The surface covered by this antibody Fv lay across a run of loops, one side of a helix and a neighbouring strand of an MIP18 family-like domain-containing protein from the FCB group. It was largely hydrophobic, with acidic side chains around its edge. Every effect described here was judged from a predicted structure of the complex, so structures and outcomes alike were computed rather than measured.

Target sequence: MPTAPPVTEEAPATESPAAETSDESLTYVESSGPSADQPPVDKEDLKNRVTDMMRTIFDPEIPVNIYDIGLIYKIEPDDDGIVDLTMTLTTPNCPAAGILPGEVENKAKSVDGVREVRFELTFDPPWNPDMMSEGAKLELGMM

Starting Fv: VH: EVKLEESGGGLVQPGGSMKLSCAASGFIFKYFNMDWVRQSPEKGLEWVAEIKTKPKNYAIHYAESVKGRFTVSRDDSKSSVYLQMNSLRAEDTGIYYCSGYVLAYWGQGTLVTVSA VL: QVVLTQSPGIMSASPGEKVTITCSASSSVRSVYWFQQKPGTSPKLWIYSTSNLISGVPARFRGSGSGTSYSLTISRMEAEDAATYYCQQEKDGITTFGGGTKLEIK

Predicted starting complex, target first:
């Protein structure tokens, strides 16, 4: 596997102007635990990106994405990129029980910046049609 | 199609032990809490135990009537839930059902008879 | 733990009659679930979260209630509705069922 980053030390050519390389106090703060020094997660941005991913997932019976149907109850990232994600199904014995929970968890995990998903399937509160977005209601002819 | 199939019931003497199994299919088992519920003519439906999912640390609750004698467990890799029953009593006689997802899914049950 | 008391224990109804089965809780609960069971079969979830019908349950069924008082109503009895009905609740991880109501057709 190519771990190529060091290859681009170019240049320089050169060397460095020492001055800069000299500022490694900040940099190698760096060195042993660079991941520990990563900036805090922008939680609102991460929440929005996970939300957008949920909009790509469709219920097998309802031709609207599951977020607009109202099946996602909670998307709550923390500062470490761990996301609490809670969803429901339209009824307790919904046919989607064999498909949707796995798809939701896997796609949420695939979003850049998500380190872990704490996934929960719940029926409390039970889903009802008033939880659908206005656009979803219009698309299904319910308005 | 969701399917829950219990097995392991039969005749046992008071004070004896028995282990029930339930194999599940048709849903993604690891996401669902699972329950054991029993039924007898005298008591009707009686909840026995619930085991939660891995994110809830497989937390378990028991009915007071079985606490200390029964142990529920699950194996997500086998889509199965189990009930180990010890120190059985005549009042434990009944049909034992495996159930899941807010009691929406039920098996057909397995008969346990505790008789001297 | 919460005790659910169903009333009546047994009743008969003629086709077309209104049927009401009650479920009283010993302390307040958030909601009640109802199950239908016919002889030789497993219980079926019939009404969830007090008032929501499971898909396929006839519209003549209705669940209602709050606090400690809940009911299942059939607006017009049909022969196929003859069954035993159980209420159920969960509180603090402990589930309890009512004693059941056997509903017979006259």
């Amino acid at each position: 596997m190519p771990t190529a980053p060091p290859v681009t030390e170019e240049a320089p050519a050169t060397e460095s102007p020492a001055a800069e390389t000299s500022d490694e106090s900040l940099t190698y703060v760096e060195s042993s635990g660079p991941s520990a020094d990563q900036p805090p997660v922008d939680k609102e941005d991460l929440k929005n990106r996970v939300t957008d991913m949920m909009r790509t997932i469709f219920d097998p019976e309802i031709p609207v994405n599951i977020y607009d149907i109202g099946l996602i109850y909670k998307i709550e990232p923390d500062d470490d990129g761990i996301v609490d994600l809670t969803m429901t199904l339209t009824t307790p014995n919904c046919p989607a029980a064999g498909i949707l929970p796995g798809e939701v968890e896997n796609k949420a995990k695939s979003v850049d910046g998500v380190r872990e998903v704490r996934f929960e399937l719940t029926f409390d509160p039970p889903w009802n049609p008033d939880m659908m977005s206005e656009g979803a209601k219009l698309e299904l002819g319910m308005m | 199609e969701v399917k829950l199939e219990e097995s392991g019931g039969g005749l046992v003497q008071p004070g004896g032990s028995m282990k029930l199994s339930c194999a599940a299919s048709g849903f993604i088992f690891k996401y669902f809490n699972m329950d054991w519920v029993r039924q007898s003519p005298e008591k009707g439906l009686e909840w026995v135990a619930e085991i939660k999912t891995k994110p809830k640390n497989y937390a378990i609750h028991y009915a007071e009537s079985v606490k200390g004698r029964f142990t529920v467990s699950r194996d997500d890799s086998k889509s199965s839930v189990y009930l180990q029953m010890n120190s059985l009593r005549a009042e434990d006689t009944g049909i034992y059902y495996c159930s899941g997802y807010v009691l929406a899914y039920w098996g057909q049950g397995t008969l346990v008879t505790v008789s001297a | 733990q919460v005790v659910l008391t169903q009333s009546p224990g047994i009743m008969s109804a003629s086709p077309g009659e209104k049927v009401t089965i009650t479920c009283s809780a010993s302390s307040s609960v958030r909601s009640v679930y109802w199950f239908q069971q016919k002889p030789g079969t497993s219980p079926k979830l019939w009404i969830y979260s007090t008032s929501n019908l499971i898909s396929g349950v006839p519209a003549r069924f209705r669940g209602s209630g709050s606090g400690t008082s809940y009911s299942l109503t059939i607006s017009r009895m049909e022969a196929e509705d003859a069954a035993t009905y159980y209420c159920q609740q969960e509180k603090d991880g402990i589930t309890t069922f009512g004693g059941g109501t056997k509903l017979e057709i006259k």

Numbering is sequential along each chain, with H: marking the heavy chain, L: the light chain, and no prefix the target. At the outset, CDR-H1 lay against the helix bearing Glu105, and CDR-H3 and the light chain surrounded Pro92. Salt bridges joined H:Lys56 to Glu120 and L:Arg30 to Asp124. Each mutant was built on, and compared with, the best design so far, called the reference.

As a result of changing H:tyrosine 31 to tryptophan and L:tyrosine 48 to phenylalanine, predicted affinity fell sharply. In CDR-H1, H:Tyr31 had rested on Pro101, Gly102, Glu105, Phe119 and Leu121 and hydrogen-bonded to Glu105, while the framework residue L:Tyr48 lay against Pro92. Both hydroxyls were removed, but the mutant could not be placed reliably, so the cause remained open.

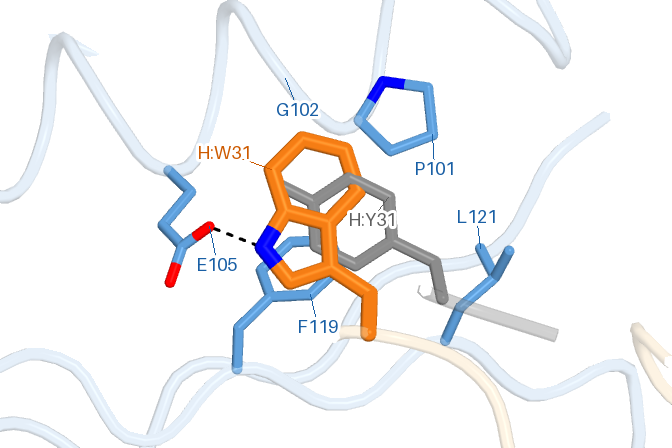
H:Tyrosine 31 to tryptophan near Pro101, Glu105 and Phe119, with the old side chain gray, the new one orange and target residues blue. Each close-up shows one of several predicted models, with close polar atoms joined by dashes; a bond that most other predictions lack is treated as absent in the text.

The mutant with H:lysine 30 to leucine and H:tyrosine 101 to glycine was predicted to engage the target less strongly than the reference. H:Lys30 had only grazed Glu105, and leucine made no lasting contact. In CDR-H3, H:Tyr101 had covered Leu89, Pro92 and Phe123, whereas glycine merely brushed Pro92. New packing by H:Val102 and H:Ala104 apparently could not replace the ring.

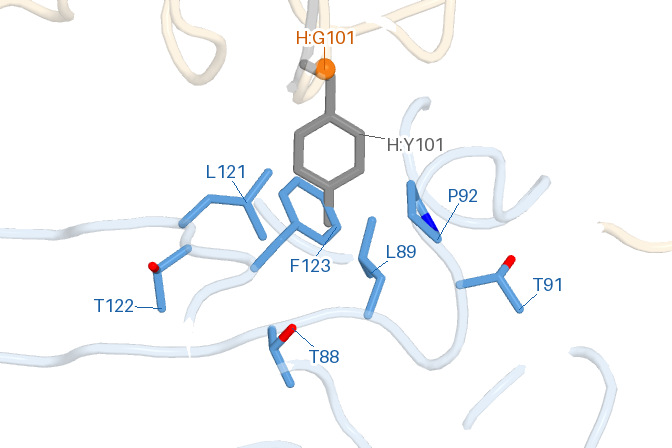
H:Tyrosine 101 to glycine, with Leu89, Pro92 and Phe123.

With H:proline 55 to valine and H:tyrosine 101 to phenylalanine, computed affinity was higher. The CDR-H2 proline had hardly reached Phe119, but valine settled against the strand at Arg118, Phe119 and Glu120. H:Phe101 kept Pro92 and Phe123, though not Leu89, suggesting that this greasy patch needed no hydroxyl. Either substitution could have supplied the gain, and both passed into the new reference.

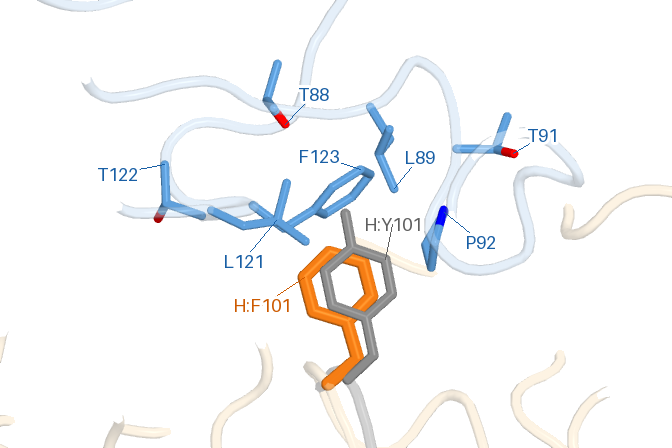
H:Tyrosine 101 to phenylalanine, with Leu89, Pro92 and Phe123.

The binder bearing L:tyrosine 48 to valine and L:serine 49 to tryptophan underperformed the reference in the prediction. L:Tyr48 by now spanned Pro92 and Phe123, and the shorter valine reached only Pro92. Tryptophan, in CDR-L2, met Pro126 just as serine had, so its bulk found no new partner. The binder also shifted, and H:Ile28 came off Gly98.

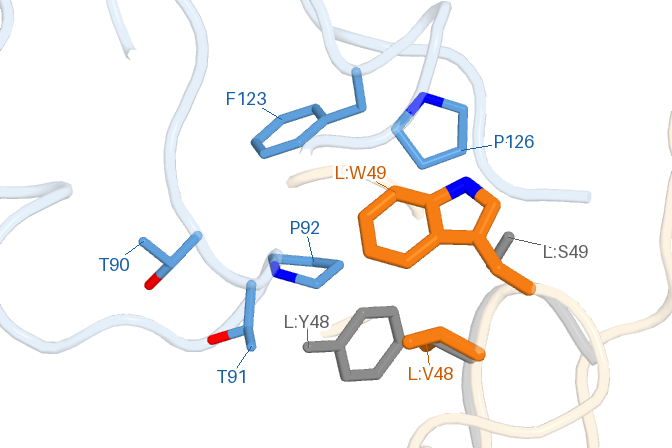
L:Serine 49 to tryptophan and L:tyrosine 48 to valine near Pro92, Phe123 and Pro126, with the old binder laid onto the new pose.

In the mutant with H:valine 55 to leucine and L:tyrosine 48 to aspartate, the modelled interaction was greatly weakened. No trustworthy pose emerged. Putting a carboxylate where a ring had lain on Pro92 and Phe123 would be expected to cost heavily, though leucine might also have fitted the strand poorly.

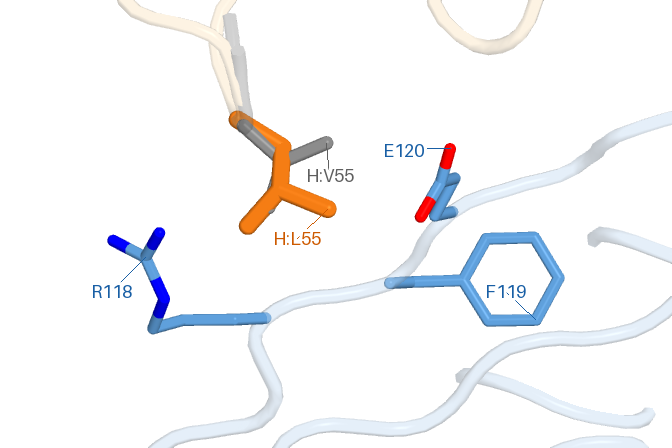
H:Valine 55 to leucine near Arg118, Phe119 and Glu120, with the mutant laid onto the earlier design's pose.

Changing H:tyrosine 105 to asparagine and L:tyrosine 48 to threonine brought a steep drop in predicted affinity. H:Tyr105, in CDR-H3, had skimmed Pro92, Asn93, Cys94 and Ala97, and L:Tyr48 had packed against Pro92 and Phe123. Both small polar replacements only brushed Pro92, probably leaving that loop poorly covered.

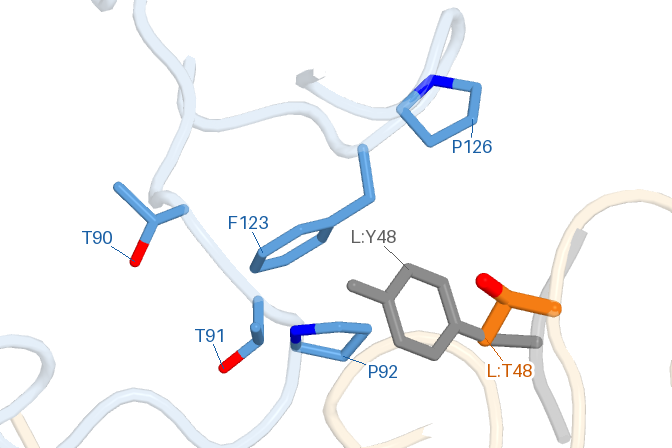
L:Tyrosine 48 to threonine, with Thr91, Pro92 and Phe123.

The mutant with L:isoleucine 54 to threonine and L:serine 55 to threonine was expected to bind about as strongly as the reference. In CDR-L2, position 54 gave up Pro92 but kept Asn93, while position 55 went from a glancing contact to hydrogen bonding with Asn93. H:Lys30 also formed a salt bridge with Glu105. Polar gains seemed to offset lost packing, and the reference was retained.

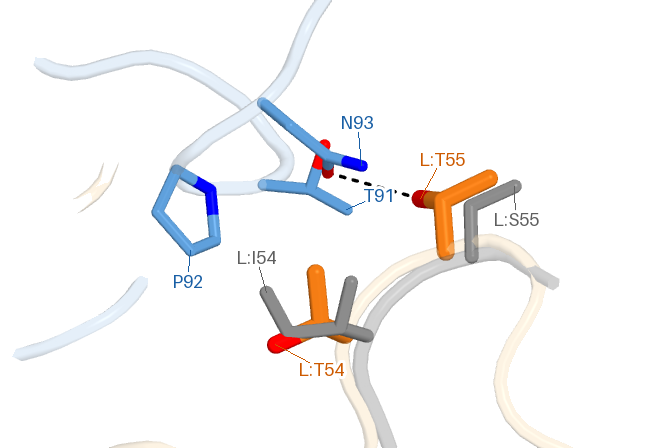
L:Isoleucine 54 to threonine and L:serine 55 to threonine, with Pro92 and Asn93.

For H:tyrosine 105 to tryptophan with L:tyrosine 48 to arginine, computed affinity was far lower. Tryptophan hydrogen-bonded to the Pro92 backbone and leaned on Ala97, and arginine bonded to the Thr90 backbone. However, the ring against Pro92 and Phe123 was gone, L:Leu45 left Pro92, and L:Ile54 left Asn93. Here hydrogen bonds appeared a poor exchange for packing.

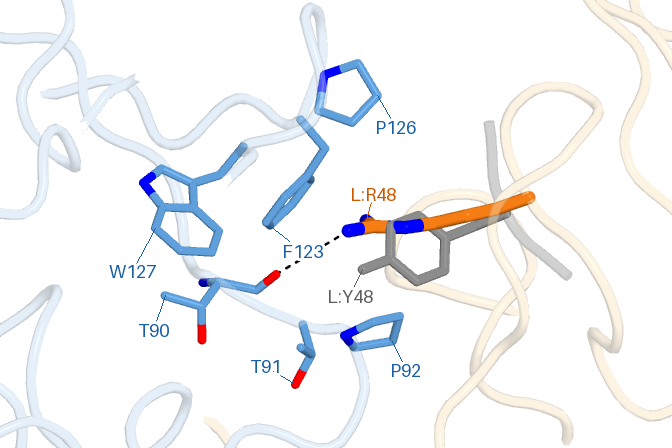
L:Tyrosine 48 to arginine, with Thr90, Pro92 and Phe123.

The binder bearing H:tyrosine 31 to histidine and H:tyrosine 105 to tryptophan was predicted to fall well short of the reference. Histidine held Glu105, hydrogen bond included, and Phe119, but lost Pro101, Gly102 and Leu121. Tryptophan packed only against Ala97. The Fv moved, bringing L:Tyr48 onto Thr91 and H:Ile28 off Gly98. The smaller, more polar ring at position 31 probably filled its site less well.

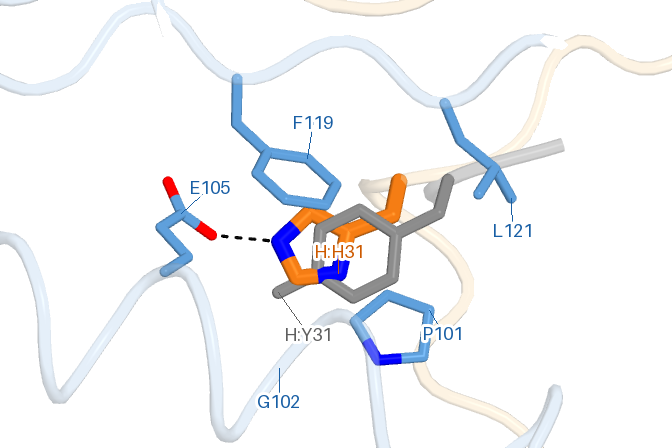
H:Tyrosine 31 to histidine, with Pro101, Gly102, Glu105, Phe119 and Leu121.

In the mutant with H:valine 55 to threonine and L:tyrosine 33 to arginine, the predicted interaction was much weaker. The pose was too uncertain to interpret. Threonine put a hydroxyl in place of a methyl at the strand, and arginine put a charge in CDR-L1 where tyrosine had just reached Phe123. Either might have been costly to bury.

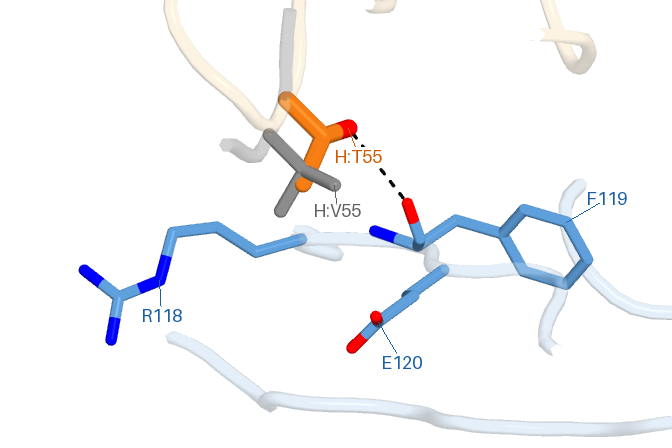
H:Valine 55 to threonine, with Arg118, Phe119 and Glu120.

As a result of changing H:phenylalanine 27 to isoleucine and H:phenylalanine 32 to serine, modelled affinity decreased. Position 27 stayed marginally in touch with Gly98, but serine abandoned the hydrophobic contact of H:Phe32 with Leu121, and H:Val55 slipped off Glu120. A salt bridge from H:Lys30 to Glu105 and new L:Tyr48 contacts with Thr90 and Thr91 did not make up the difference.

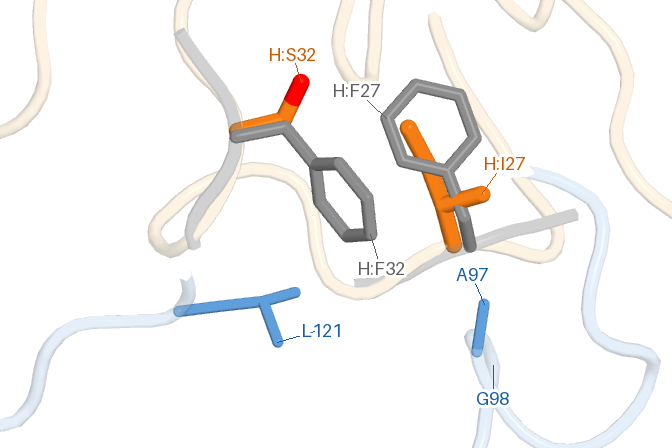
H:Phenylalanine 32 to serine and H:phenylalanine 27 to isoleucine, with Ala97, Gly98 and Leu121.

The mutant with H:isoleucine 28 to tyrosine and H:valine 55 to tyrosine engaged the target less strongly in the prediction. In a shifted pose, CDR-H1 position 28 moved from Gly98 to Gly102. H:Tyr55 kept Phe119 and reached Glu105 with a hydrogen bond, but left Arg118 and Glu120. The larger rings may not have fitted the previous arrangement.

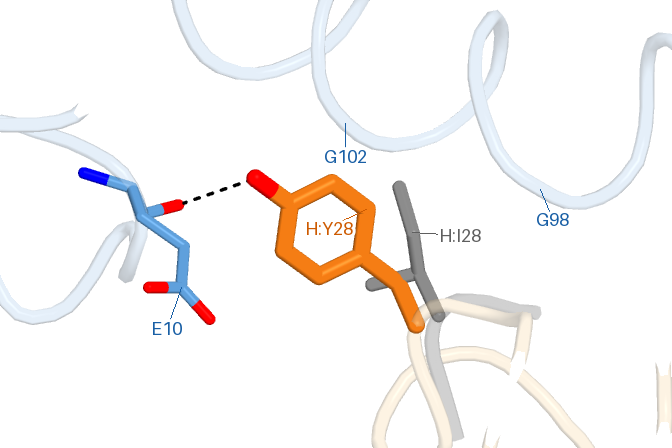
H:Isoleucine 28 to tyrosine near Gly98 and Gly102, with the old binder laid onto the new pose.

With H:glycine 26 to arginine and H:valine 102 to histidine, computed affinity was lower. Arginine, like glycine, scarcely met Gly98. In CDR-H3, H:Val102 had bridged Pro92 and Phe123, and histidine kept only Phe123, suggesting that a compact nonpolar group suited the gap better. L:Tyr48 picked up Thr91, while H:Ile28 lost Gly98.

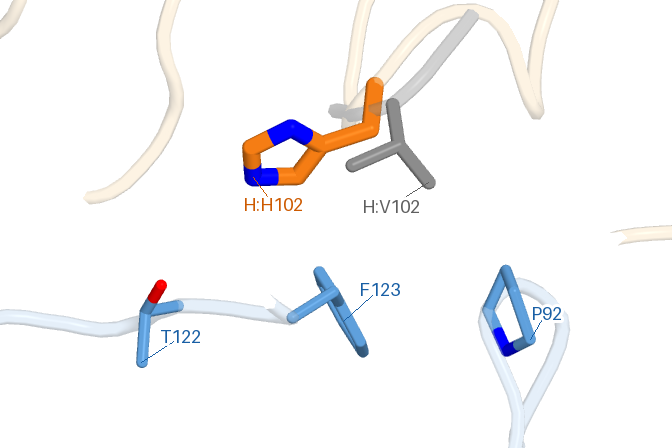
H:Valine 102 to histidine, with Pro92, Thr122 and Phe123.

The binder bearing H:phenylalanine 27 to leucine and L:lysine 91 to serine was predicted to outperform the reference. Position 27 only grazed Gly98 with either side chain, and position 91, in CDR-L3, had no persistent contact before or after. The contacts did not explain the gain. This mutant became the reference.

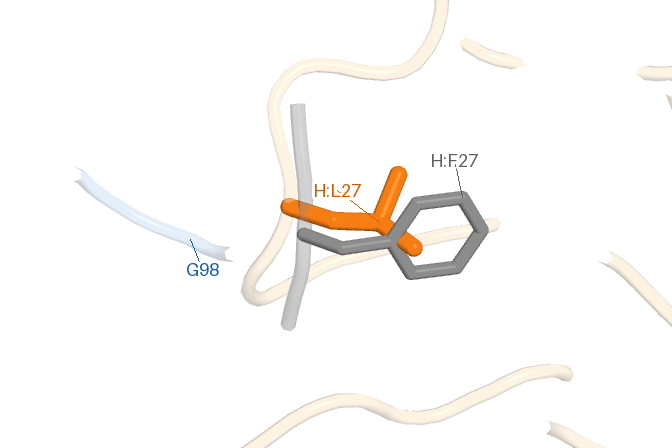
H:Phenylalanine 27 to leucine, with Gly98.

In the mutant with H:phenylalanine 32 to isoleucine and H:tyrosine 105 to phenylalanine, the modelled interaction was weakened. Isoleucine hardly reached Leu121, which the ring had pressed against. H:Phe105 lay on Asn93 as tyrosine now did. The visible loss was at position 32, echoing the serine result, although the missing hydroxyl could also have mattered.

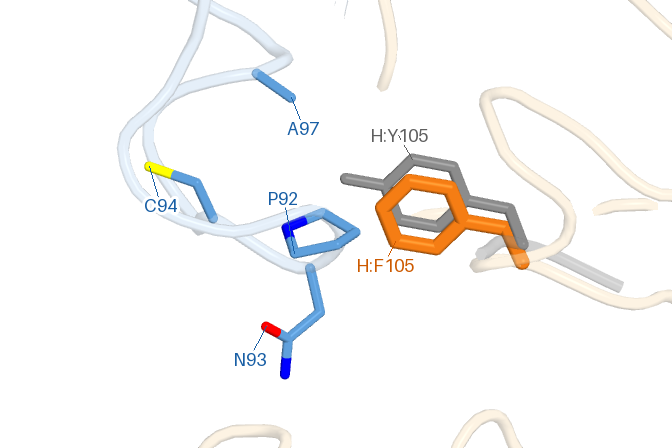
H:Tyrosine 105 to phenylalanine, with Pro92, Asn93, Cys94 and Ala97.

Changing H:tyrosine 31 to histidine and H:tyrosine 105 to glycine cut predicted affinity severely. Histidine again bonded to Glu105 but packed only against Phe119, and glycine let go of Asn93. As the pose changed, H:Phe101 lost Pro92 and Leu121, and H:Val55 lost Glu120. H:Leu103 moved onto Leu121 and Phe123, but H:Lys30 ended up near Lys109, a probable repulsion.

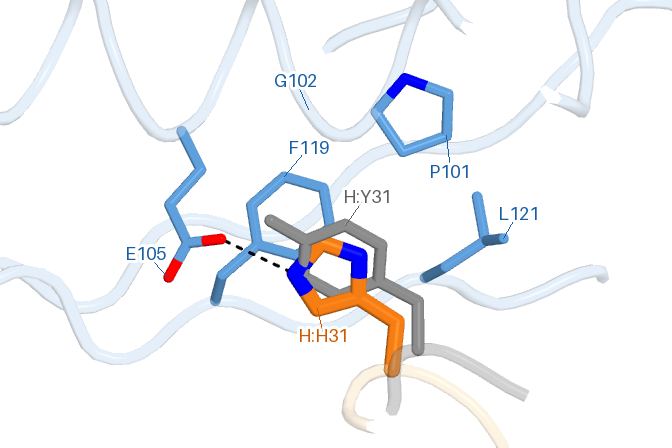
H:Tyrosine 31 to histidine, with Pro101, Gly102, Glu105, Phe119 and Leu121.

The mutant with H:phenylalanine 29 to leucine and L:threonine 95 to isoleucine was expected to engage the target more strongly than the reference. Neither position, in CDR-H1 and CDR-L3 respectively, held a stable contact before or after. The pose shifted, so an indirect effect on how the loops sat was plausible, though unproven. Both substitutions were kept.

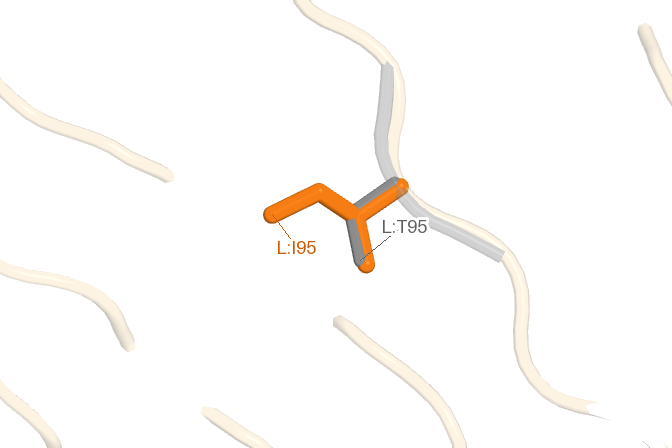
L:Threonine 95 to isoleucine, with the old binder laid onto the new pose and no target residue near enough to draw.

That mutant was the best overall, with a confidently modelled interface and predicted binding far better than at the start. It carried H:Leu27, H:Leu29, H:Val55, H:Phe101, L:Ser91 and L:Ile95.

Final Fv: VH: EVKLEESGGGLVQPGGSMKLSCAASGLILKYFNMDWVRQSPEKGLEWVAEIKTKVKNYAIHYAESVKGRFTVSRDDSKSSVYLQMNSLRAEDTGIYYCSGFVLAYWGQGTLVTVSA VL: QVVLTQSPGIMSASPGEKVTITCSASSSVRSVYWFQQKPGTSPKLWIYSTSNLISGVPARFRGSGSGTSYSLTISRMEAEDAATYYCQQESDGIITFGGGTKLEIK

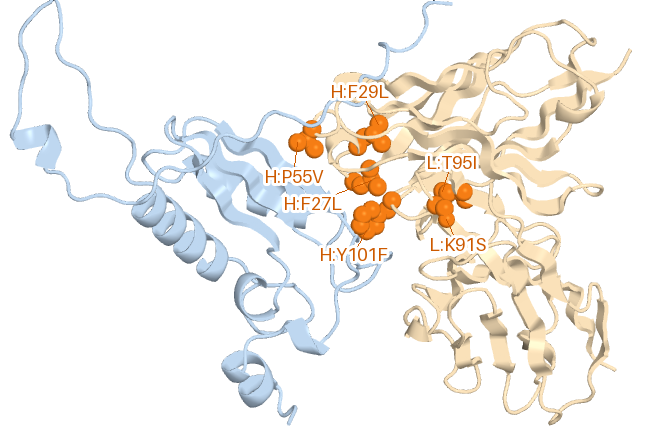
The whole final complex, with the target pale blue, the binder pale orange and side chains that differ from the start as orange spheres.

Because substitutions always came in pairs, preferences at single positions remained inferences. Above all, the predictions favored close hydrophobic cover of Pro92 and Phe123. In the final model this came from phenylalanine at H:101, which also reached Leu89, Leu121 and Thr122, compact valine at H:102 and tyrosine at L:48, with H:Ala104, L:Leu45 and L:Ile54 closing around Pro92. They also favored tyrosine at H:31, packing between the helix and Phe119 while bonding to Glu105, and phenylalanine at H:32 against Ala97 and Leu121. Valine suited H:55 on the strand, and tyrosine suited H:105, where it lay on Asn93 and bonded to the Cys94 backbone. Positive side chains at H:30, H:56 and L:30 met the acidic rim of Glu105, Glu120 and Asp124.

The predictions argued against shrinking the interface aromatics, putting charged or polar groups against the hydrophobic patch, and adding bulk for its own sake. Every mutant that replaced H:Tyr31, H:Phe32, H:Tyr105 or L:Tyr48 fared worse, even when new hydrogen bonds formed. They favored keeping those rings while varying CDR positions with little or no target contact.